A tryptophan in a loop, close to an aspartate and a glycine-rich stretch of backbone, was the landmark of this site on tRNA threonylcarbamoyladenosine biosynthesis protein TsaE from Actinomycetota. The binder was an antibody Fv.

Target sequence, possibly one domain of the protein: MNMLHTTLTAMSLDDTARIARVIAAELRPRDVLLLTGDLGAGKTTFTKALCTALGVTDAVTSPTFTLVHEYVGGRLTVVHSDLYRLERTGELDDLGLDDARRRGAVLVVEWGDLVLDAFDDALVIAFAHAGGDTRSITVSWRGSGWEARFVRLSDRLQAGDGS

Starting antibody: VH: QVQLVQSGAEVKKPGASVKVSCKASGYTFDYYYINWMRQAPGQGLEWMGWIFPLNGLTKYADKFQGRVTFTLDTSISTAYMELSRLRSDDTAVYYCARSLPSRPYFRYWGQGTLVTVSS VL: DVVMTQSPLSLPVTLGQPASISCRSSQSVLYEDDFIMLHWYLQKPGQSPQLLIYKASNRASGVPDRFSGSGSGTDFTLKISRVEAEDVGVYYCMQGLQTPYTFGQGTKLEIK

The predicted pose of the binder on its target:
């Protein structure tokens, strides 16, 4: 379907930060962001910028050593997880993501093989290298919670792309 | 269950092109890379590149840049690999394999497609 | 490009005995001090490769516990504690840290 995504070019870290600010403004409690894409293509940079846009005061680091980080102090609590480390689907429940979400947290999740259906209502953000310092950032959605909101988000992302 | 089913064997002359298909089932096609590898007879495995169905982006190994093209038909969950200006050393079994972006280990492979290039 | 070098290239083994395969990378395959992007595959005769071990030491689903992987930095080992007839084939290591993703030359395991 031609209307399933919006692809943006980020020429710099400032462009990635601008995209994160636009997305942050549309976030609600309990939203899920699924991050995917190339190694080193901007997932951590995006997460830092998103947390900054939400007013988070904690230091944002990659969850590569631990499976789950929680960042507080902003408009929304952010729970950041790298599910690539999971070896069995039962381990997903042990992370406490459902409880965090029920408490109103926004989940920022790096998608792993074993969690194909765990998040059926989410914003999906894919990062790719596009030569030099340029990145390609594709924003799409799954599930009914984003279908109506995505039109407004896409318009705002594209308007920001022009600035 | 995840399956990748490839098109049948091909015999080609030098200078021709070949197009191999890889039909995916059992998962959401959009969210995973389709990688392409090849294996010449009696030789090891060589990665050729990937395509991302979500947005159509591709990455080609430098060795194949300019000769290989990856395409999609998302309506039937199918990826294609086309290799042009074939040479006899392009004779190989060609495989597709699924991976998550950025974490390229290949749990699911197609059955392979033998392409023979001979005069 | 990261060069992957396997040793030995040919490995005849008696049934029930252990086997060990070495893989060396020309540079570190560690991502962010946490993920070792080194994977092992078995290609049985006439078949597609199958994933055995991912991230140096994790067995893929359905792989018997007689298979184990270890190593760090640039030196990695695949071990089979007791070789069975079904283990015959060619073993490949692969690095997945950077493109082009590269495989070792393969180690052909045969029963004596």
């Amino acid at each position: 379907m031609n209307m399933l995504h919006t692809t943006l070019t980020a020429m710099s870290l400032d462009d990635t930060a601008r995209i994160a600010r636009v997305i942050a403004a549309e976030l609600r409690p309990r939203d899920v962001l699924l991050l995917t894409g190339d190694l080193g293509a901007g997932k951590t940079t995006f997460t830092k910028a998103l947390c900054t846009a939400l007013g988070v005061t904690d230091a944002v680091t990659s969850p590569t050593f631990t499976l789950v980080h929680e960042y507080v102090g902003g408009r929304l609590t952010v729970v950041h997880s790298d599910l690539y480390r999971l070896e069995r689907t039962g381990e997903l429940d042990d992370l406490g993501l459902d409880d965090a979400r029920r408490r109103g947290a926004v989940l920022v999740v790096e998608w792993g093989d074993l969690v194909l259906d765990a998040f059926d209502d989410a914003l999906v953000i894919a990062f790719a290298h596009a030569g030099g310092d340029t990145r390609s950032i594709t924003v799409s959605w799954r599930g009914s919670g984003w279908e109506a909101r995505f039109v407004r988000l896409s318009d705002r992302l594209q308007a920001g792309d022009g600035s | 269950q995840v399956q990748l089913v490839q098109s049948g064997a091909e015999v080609k002359k030098p200078g021709a092109s070949v197009k191999v298909s890889c039909k995916a089932s059992g998962y959401t096609f959009d969210y995973y890379y389709i990688n392409w590898m090849r294996q010449a007879p009696g030789q090891g495995l060589e990665w050729m590149g990937w395509i991302f169905p979500l947005n159509g982006l591709t990455k080609y190994a430098d060795k194949f840049q300019g000769r290989v093209t990856f395409t999609l038909d998302t309506s039937i969950s199918t990826a294609y690999m086309e290799l042009s200006r074939l040479r006899s050393d392009d004779t190989a079994v060609y495989y597709c394999a699924r991976s998550l972006p950025s974490r390229p280990y290949f749990r699911y492979w197609g059955q392979g497609t033998l392409v023979t290039v001979s005069s | 490009d990261v060069v992957m070098t396997q040793s030995p290239l040919s490995l005849p083994v008696t049934l029930g005995q252990p086997a060990s395969i070495s893989c060396r990378s020309s540079q570190s395959v560690l991502y962010e001090d946490d993920f070792i992007m080194l994977h092992w595959y078995l290609q049985k005769p006439g078949q597609s490769p199958q994933l055995l071990i991912y991230k140096a030491s994790n067995r893929a689903s359905g792989v018997p516990d007689r298979f184990s992987g270890s190593g760090s930095g640039t030196d990695f080992t695949l071990k089979i504690s007791r070789v069975e007839a079904e283990d015959v084939g060619v073993y490949y290591c692969m690095q997945g840290l950077q493109t082009p993703y590269t495989f070792g030359q393969g180690t052909k395991l045969e029963i004596k």

All structures were modelled, and each verdict on binding was a prediction from those models rather than a measurement. Numbering runs sequentially along each chain, not by an antibody scheme. Each mutant was made from and compared with the incumbent, the best design up to that point.

## Mutant 1: heavy-chain R98W

Heavy-chain R98W, in CDR-H3, left predicted binding about the same. The arginine had formed a salt bridge with target D113, whereas the tryptophan lay against that residue, and heavy-chain Y32 gained a hydrogen bond to target W111. These contacts may have offset the lost charge pair. The arginine stayed.

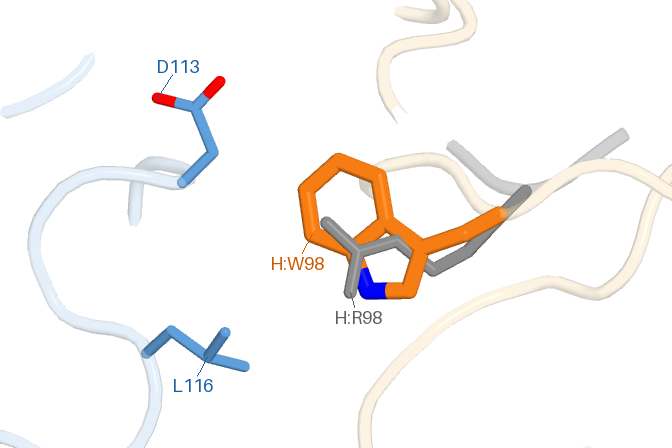
Heavy-chain R98W beside target D113 and L116, with the old side chain gray, the new one orange and target residues blue. Each close-up shows one of several predicted models, with close polar atoms joined by dashes; the description keeps to bonds found in a majority of the models.

## Mutant 2: light-chain E32K

With light-chain E32K, in CDR-L1, predicted binding was much stronger. The glutamate had lacked a steady partner, but the lysine formed a salt bridge with target D82. Reversing the charge probably suited this acidic patch. Contacts shifted elsewhere too: heavy-chain S102 gained a backbone hydrogen bond to target D113, while heavy-chain R98 lost its salt bridge there. This mutant became the incumbent.

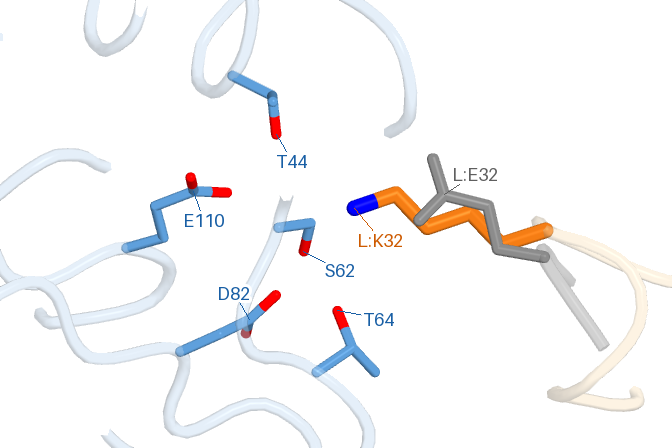
Light-chain E32K among target T44, S62, T64, D82 and E110.

## Mutant 3: heavy-chain D30F

Heavy-chain D30F, in CDR-H1, was expected to leave affinity essentially unchanged. The aspartate had only grazed target M3, and the phenylalanine rested against it. Aromatic rings pair well with methionine, but this contact near the target's N-terminus apparently added little, and the incumbent stood.

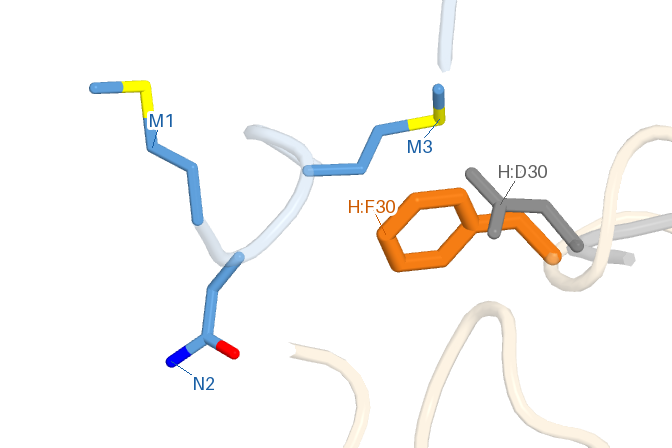
Heavy-chain D30F beside target M1, N2 and M3.

## Mutant 4: light-chain Y31F

Light-chain Y31F, in CDR-L1, gave a comparable predicted binder. Removing the hydroxyl cost a hydrogen bond to the backbone of target G40, but the ring kept its contacts with target L39 and W111 and added Y84. The hydroxyl therefore seemed dispensable in this setting, although tyrosine was retained.

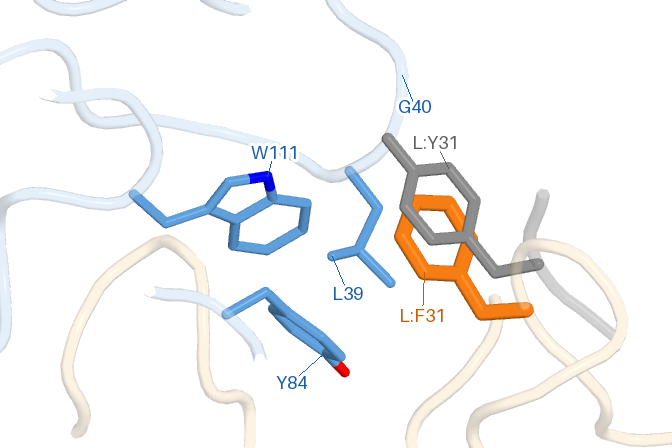
Light-chain Y31F with target L39, G40, Y84 and W111.

## Mutant 5: heavy-chain L57N and light-chain Y54K

Together, heavy-chain L57N in CDR-H2 and light-chain Y54K in the framework were expected to reduce affinity sharply. Heavy-chain position 57 only brushed target S136 before and after. The light-chain tyrosine had both lain against target E87 and hydrogen-bonded to it, and the lysine substituted a salt bridge. That may have been a poor trade for the ring, but neither replacement was tested alone. Both were dropped.

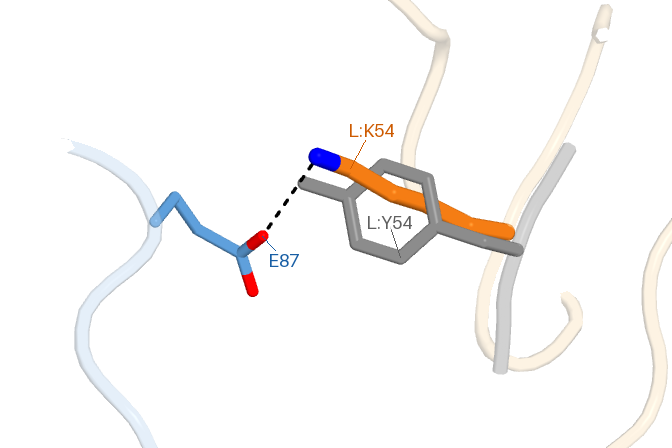
Light-chain Y54K beside target E87.

## Mutant 6: heavy-chain P101E

Heavy-chain P101E, in CDR-H3, made a far poorer predicted binder and was discarded. The proline had nestled against target G37 and D113. The mutant could not be placed reliably, so its contacts were unknown. Losing proline's rigidity or bringing an acid near target D113 could have been responsible.

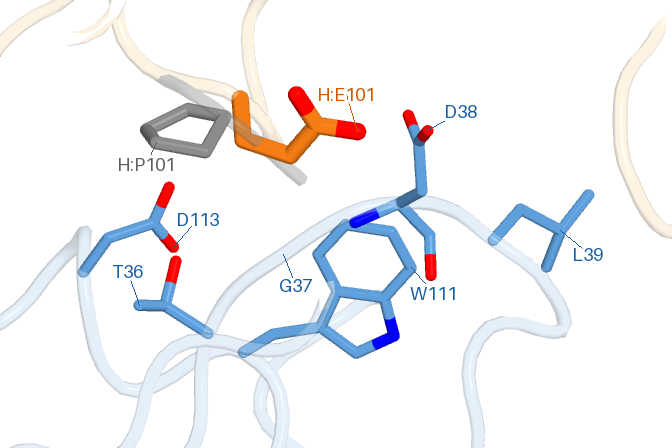
Heavy-chain P101E with target T36, G37, D38, L39, W111 and D113.

## Mutant 7: heavy-chain D30F and Y105L

When heavy-chain D30F was paired with Y105L in CDR-H3, predicted binding was weaker. The phenylalanine met target M1 and M3, while the leucine lost the tyrosine's faint contact with target E87. Heavy-chain S102 also lost its hydrogen bonding to target D113. Since D30F alone had been neutral, the cost likely came from Y105L or from the pairing. The incumbent was kept.

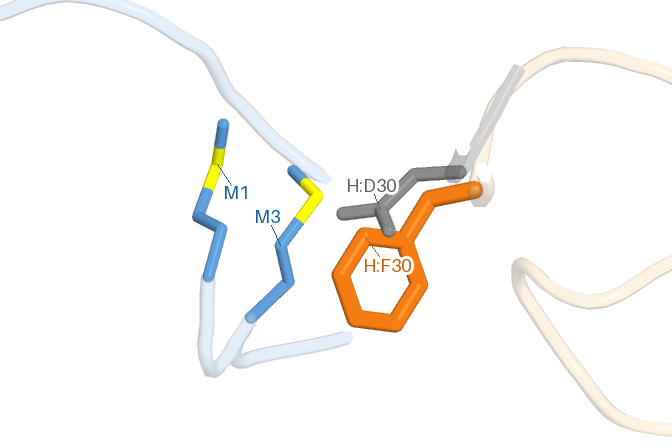
Heavy-chain D30F next to target M1 and M3.

## Mutant 8: heavy-chain D30F and L100N, light-chain F35M

Combining heavy-chain D30F and L100N with light-chain F35M was expected to enhance affinity. In CDR-H3, the leucine had leaned on target D113 and L114, whereas the asparagine hydrogen-bonded to the backbone of target W111, a natural role for a small amide. Heavy-chain F30 met target N2 and M3. In CDR-L1, the methionine kept contact with target Y84 but gave up T64 and R85.

Elsewhere, heavy-chain R98 regained its salt bridge with target D113 as heavy-chain S102 let go of that residue. No single replacement could be credited, and all three passed into the new incumbent.

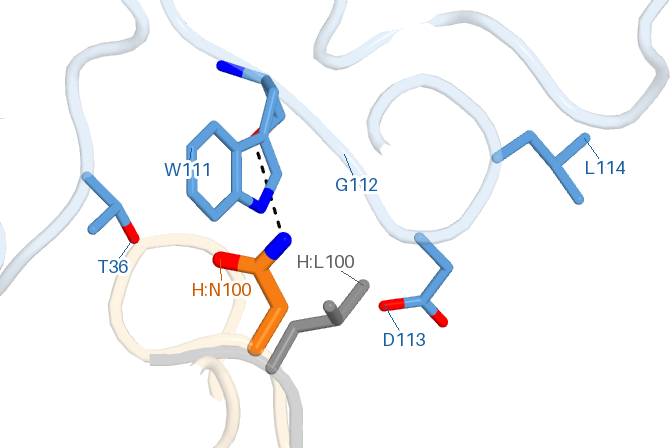
Heavy-chain L100N among target T36, W111, G112, D113 and L114.

## Mutant 9: heavy-chain Y32H

Heavy-chain Y32H, in CDR-H1, made little difference to predicted binding. The tyrosine had touched target D113 and hydrogen-bonded to its backbone. Histidine also formed a hydrogen bond with that residue, so the smaller polar ring seemed an adequate substitute. It was not adopted.

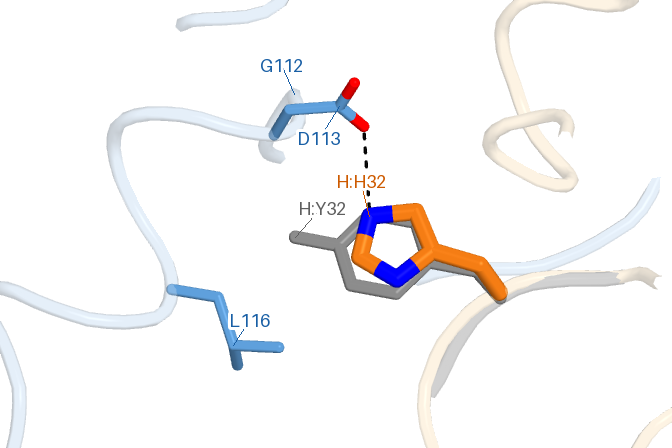
Heavy-chain Y32H near target G112, D113 and L116.

## Mutant 10: heavy-chain N55S and P104A, light-chain Y31F

Heavy-chain N55S and P104A with light-chain Y31F produced a much poorer predicted binder. In CDR-H2, the serine still touched target T138 but lacked the asparagine's hydrogen bond. In CDR-H3, the alanine lost the proline's contact with target L39. The light-chain phenylalanine gave up the hydrogen bond to target G40 while adding contacts with Y84 and W111. Its neutrality in an earlier background cast suspicion on the heavy-chain pair. None was kept.

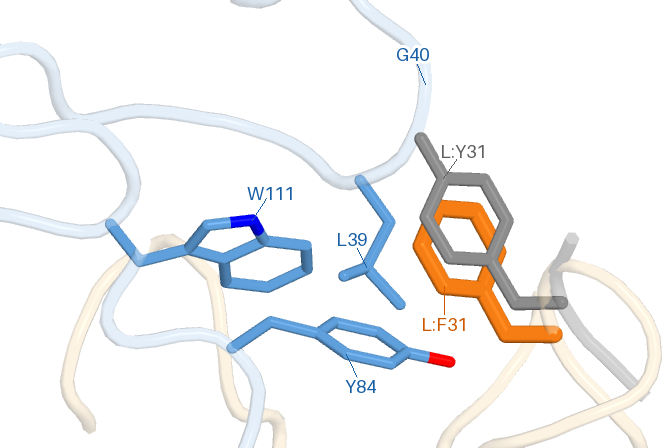
Light-chain Y31F among target L39, G40, Y84 and W111.

## Mutant 11: heavy-chain Y105L and light-chain D33S

Heavy-chain Y105L with light-chain D33S, in CDR-L1, yielded a better predicted binder, which became the incumbent. The tyrosine had no stable contact by then, and the leucine merely skimmed target D113. The serine lost the aspartate's glancing contact with target F65. These contacts did not explain the gain. Because Y105L had also appeared in mutant 7, its effect may have depended on context, or D33S may have outweighed it.

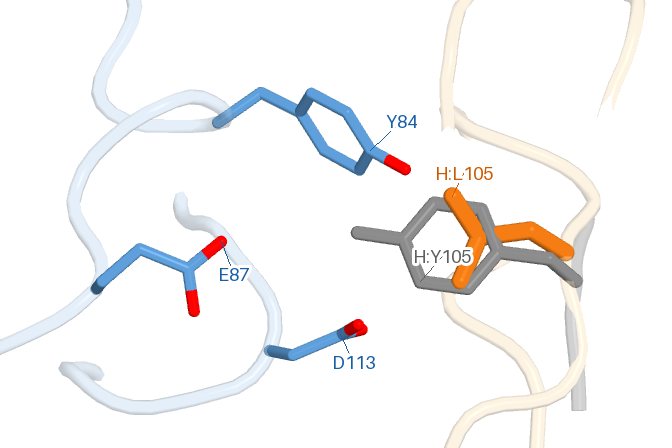
Heavy-chain Y105L with target Y84, E87 and D113.

## Mutant 12: heavy-chain Y31L and Y33L

After heavy-chain Y31L and Y33L, both in CDR-H1, predicted binding was far weaker. Leucine at position 31 kept contact with target L116, V124 and R142 but lost M3. At position 33, the hydrogen bond to target D38 vanished. Heavy-chain P104 and light-chain M37 also came away from target L39. Leucine probably lacked the reach or polarity needed at one or both positions, and the tyrosines stayed.

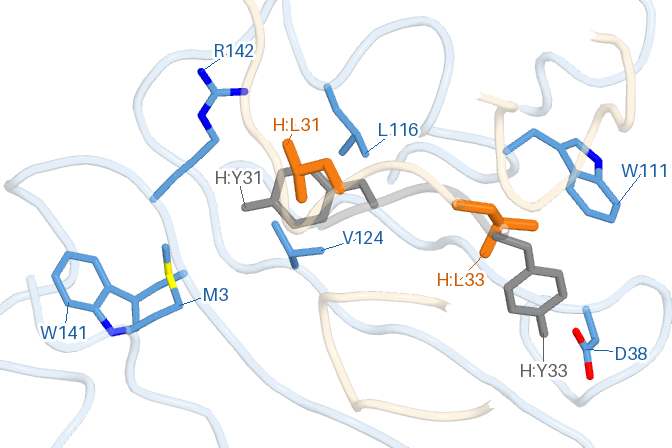
Heavy-chain Y31L and Y33L with target residues including M3, D38, L116, V124 and R142.

## Mutant 13: heavy-chain F30N, P101A and S102D

Heavy-chain F30N, P101A and S102D were expected to reduce affinity greatly. The asparagine lost target M3, and the alanine exchanged proline's fit against target G37 for a marginal contact with D38. The aspartate, like the serine before it, hydrogen-bonded to the backbone of target G37, and it added a salt bridge with target K43. However, heavy-chain Y33, heavy-chain P104 and light-chain Y31 lost contacts with target D38, L39 and G40, respectively, suggesting a disturbed fit along that loop. The mutant was set aside.

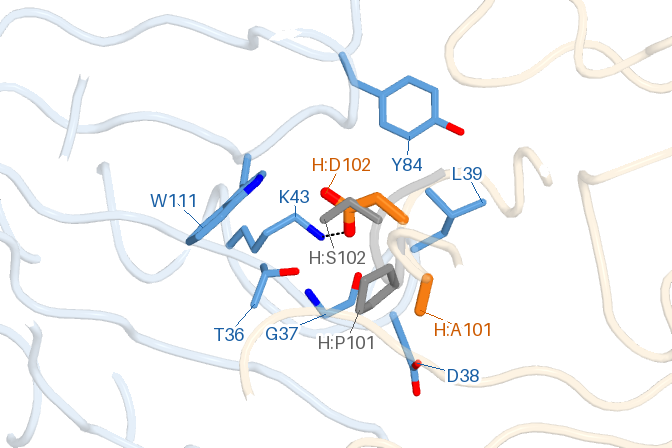
Heavy-chain S102D and P101A near target residues including G37, D38, L39 and K43.

## Mutant 14: heavy-chain Y31L, N55S and S102D

The mutant carrying heavy-chain Y31L, N55S and S102D was a far poorer predicted binder. The leucine lost target M3, and the new serine no longer hydrogen-bonded to target T138. The aspartate paired with target K43 but lost the hydrogen bond to G37. Neighbouring contacts with target L39 and G40 disappeared again. The salt bridge apparently could not cover these losses, and the incumbent remained.

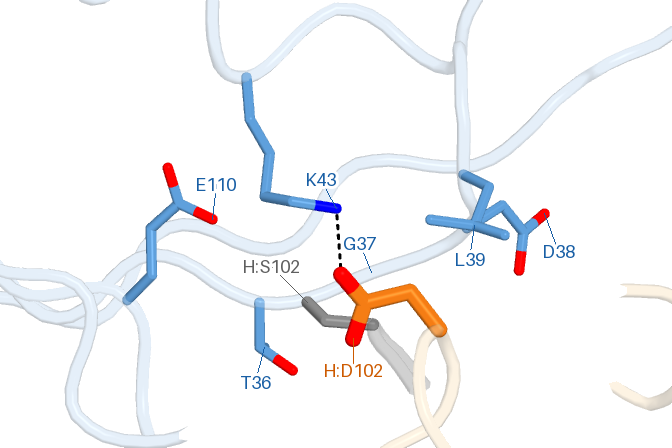
Heavy-chain S102D with target T36, G37, D38, L39, K43 and E110.

## Mutant 15: heavy-chain Y33K and P101S

Heavy-chain Y33K and P101S made predicted binding much weaker. The lysine turned a hydrogen bond with target D38 into a salt bridge, and the serine replaced proline's packing with hydrogen bonds to target T36 and G37. Yet heavy-chain P104 and light-chain M37 parted from target L39, and light-chain Y31 lost its bond to target G40. Shape may have mattered more than added polar contacts. Neither replacement went forward.

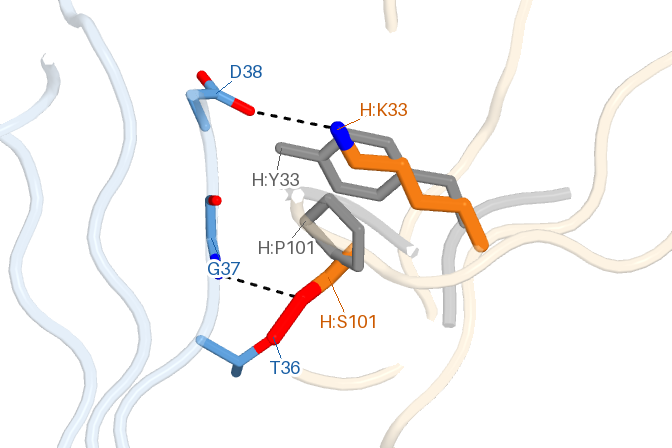
Heavy-chain P101S and Y33K beside target T36, G37 and D38.

## Mutant 16: light-chain Y31L

Light-chain Y31L was expected to reduce affinity substantially and was rejected. The leucine touched target L39, Y84 and W111 and made a backbone hydrogen bond to Y84, but lost the tyrosine's bond to target G40. Phenylalanine had given up that same bond without penalty in mutant 4, so the missing aromatic ring was the likelier cause.

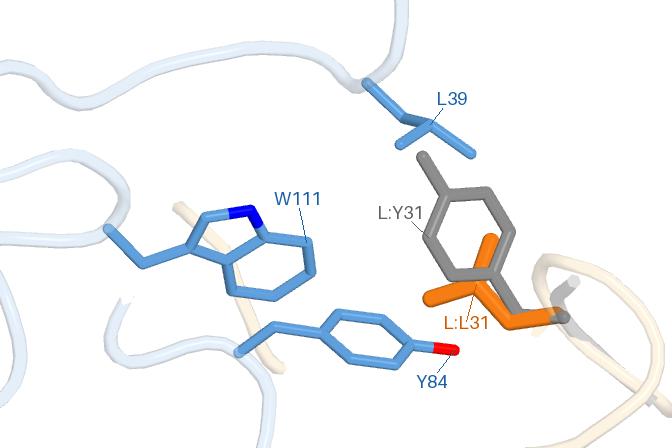
Light-chain Y31L with target L39, Y84 and W111, the old binder superimposed on the new pose.

## Mutant 17: heavy-chain F30E

With heavy-chain F30E, predicted affinity held roughly steady. The phenylalanine's contact with target M3 disappeared, and the glutamate found no lasting partner. As in mutant 3, this position seemed to accept either an acid or a ring. The incumbent was unchanged.

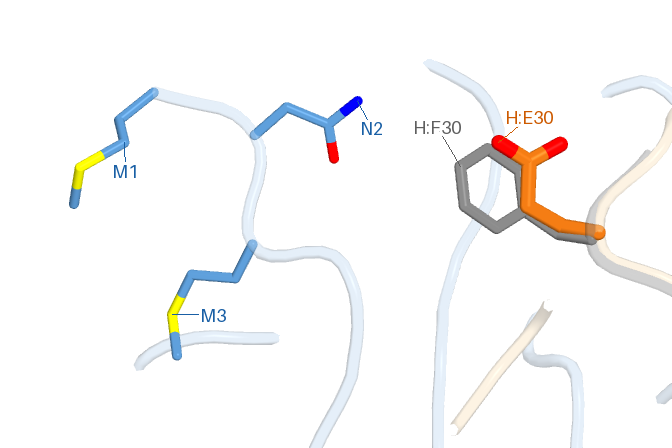
Heavy-chain F30E near target M1, N2 and M3.

## The resulting design

Mutant 11 was the best overall and a far better predicted binder than the starting antibody. It carried heavy-chain D30F, L100N and Y105L, together with light-chain E32K, D33S and F35M.

Final sequence: VH: QVQLVQSGAEVKKPGASVKVSCKASGYTFFYYYINWMRQAPGQGLEWMGWIFPLNGLTKYADKFQGRVTFTLDTSISTAYMELSRLRSDDTAVYYCARSNPSRPLFRYWGQGTLVTVSS VL: DVVMTQSPLSLPVTLGQPASISCRSSQSVLYKSDMIMLHWYLQKPGQSPQLLIYKASNRASGVPDRFSGSGSGTDFTLKISRVEAEDVGVYYCMQGLQTPYTFGQGTKLEIK

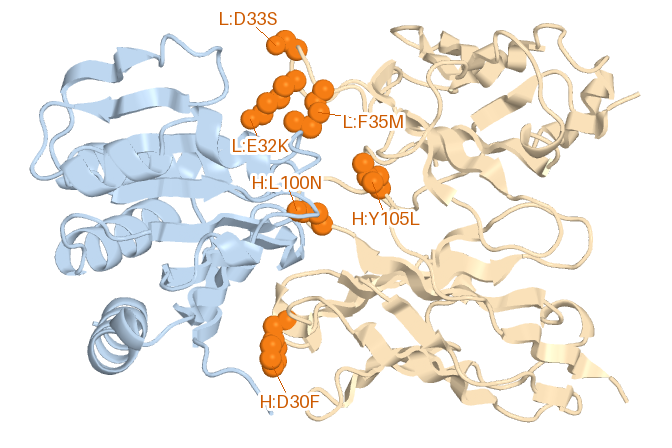
The final complex, with the target pale blue, the binder pale orange and side chains that differ from the start as orange spheres.

## What the predictions favored

The final interface was confidently modelled and centered on two target loops. Along target G37 to G40, the predictions favored keeping heavy-chain Y33, P101, S102 and P104, which supplied hydrogen bonds and compact, rigid packing, plus an aromatic ring at light-chain position 31. At target W111 to D113, the favored design offered an amide to the backbone through heavy-chain N100 and positive charge through heavy-chain R98 and R107, although tryptophan had been tolerated at position 98.

Around this core, heavy-chain Y31 covered target L116 and V124, heavy-chain N55 hydrogen-bonded to target T138, and light-chain Y54 engaged target E87. The case for keeping these residues, like that for heavy-chain Y33, S102 and P104, rested on combined replacements.

The clearest predicted gain came from lysine instead of glutamate at light-chain position 32, near an acidic patch, even though its salt bridge did not persist in the final model. Heavy-chain positions 30 and 32 were more permissive. The predictions argued against leucine at light-chain position 31, against an acid at heavy-chain position 101 and perhaps 102, and against giving up a well-fitted ring or proline merely to gain a salt bridge or hydrogen bond.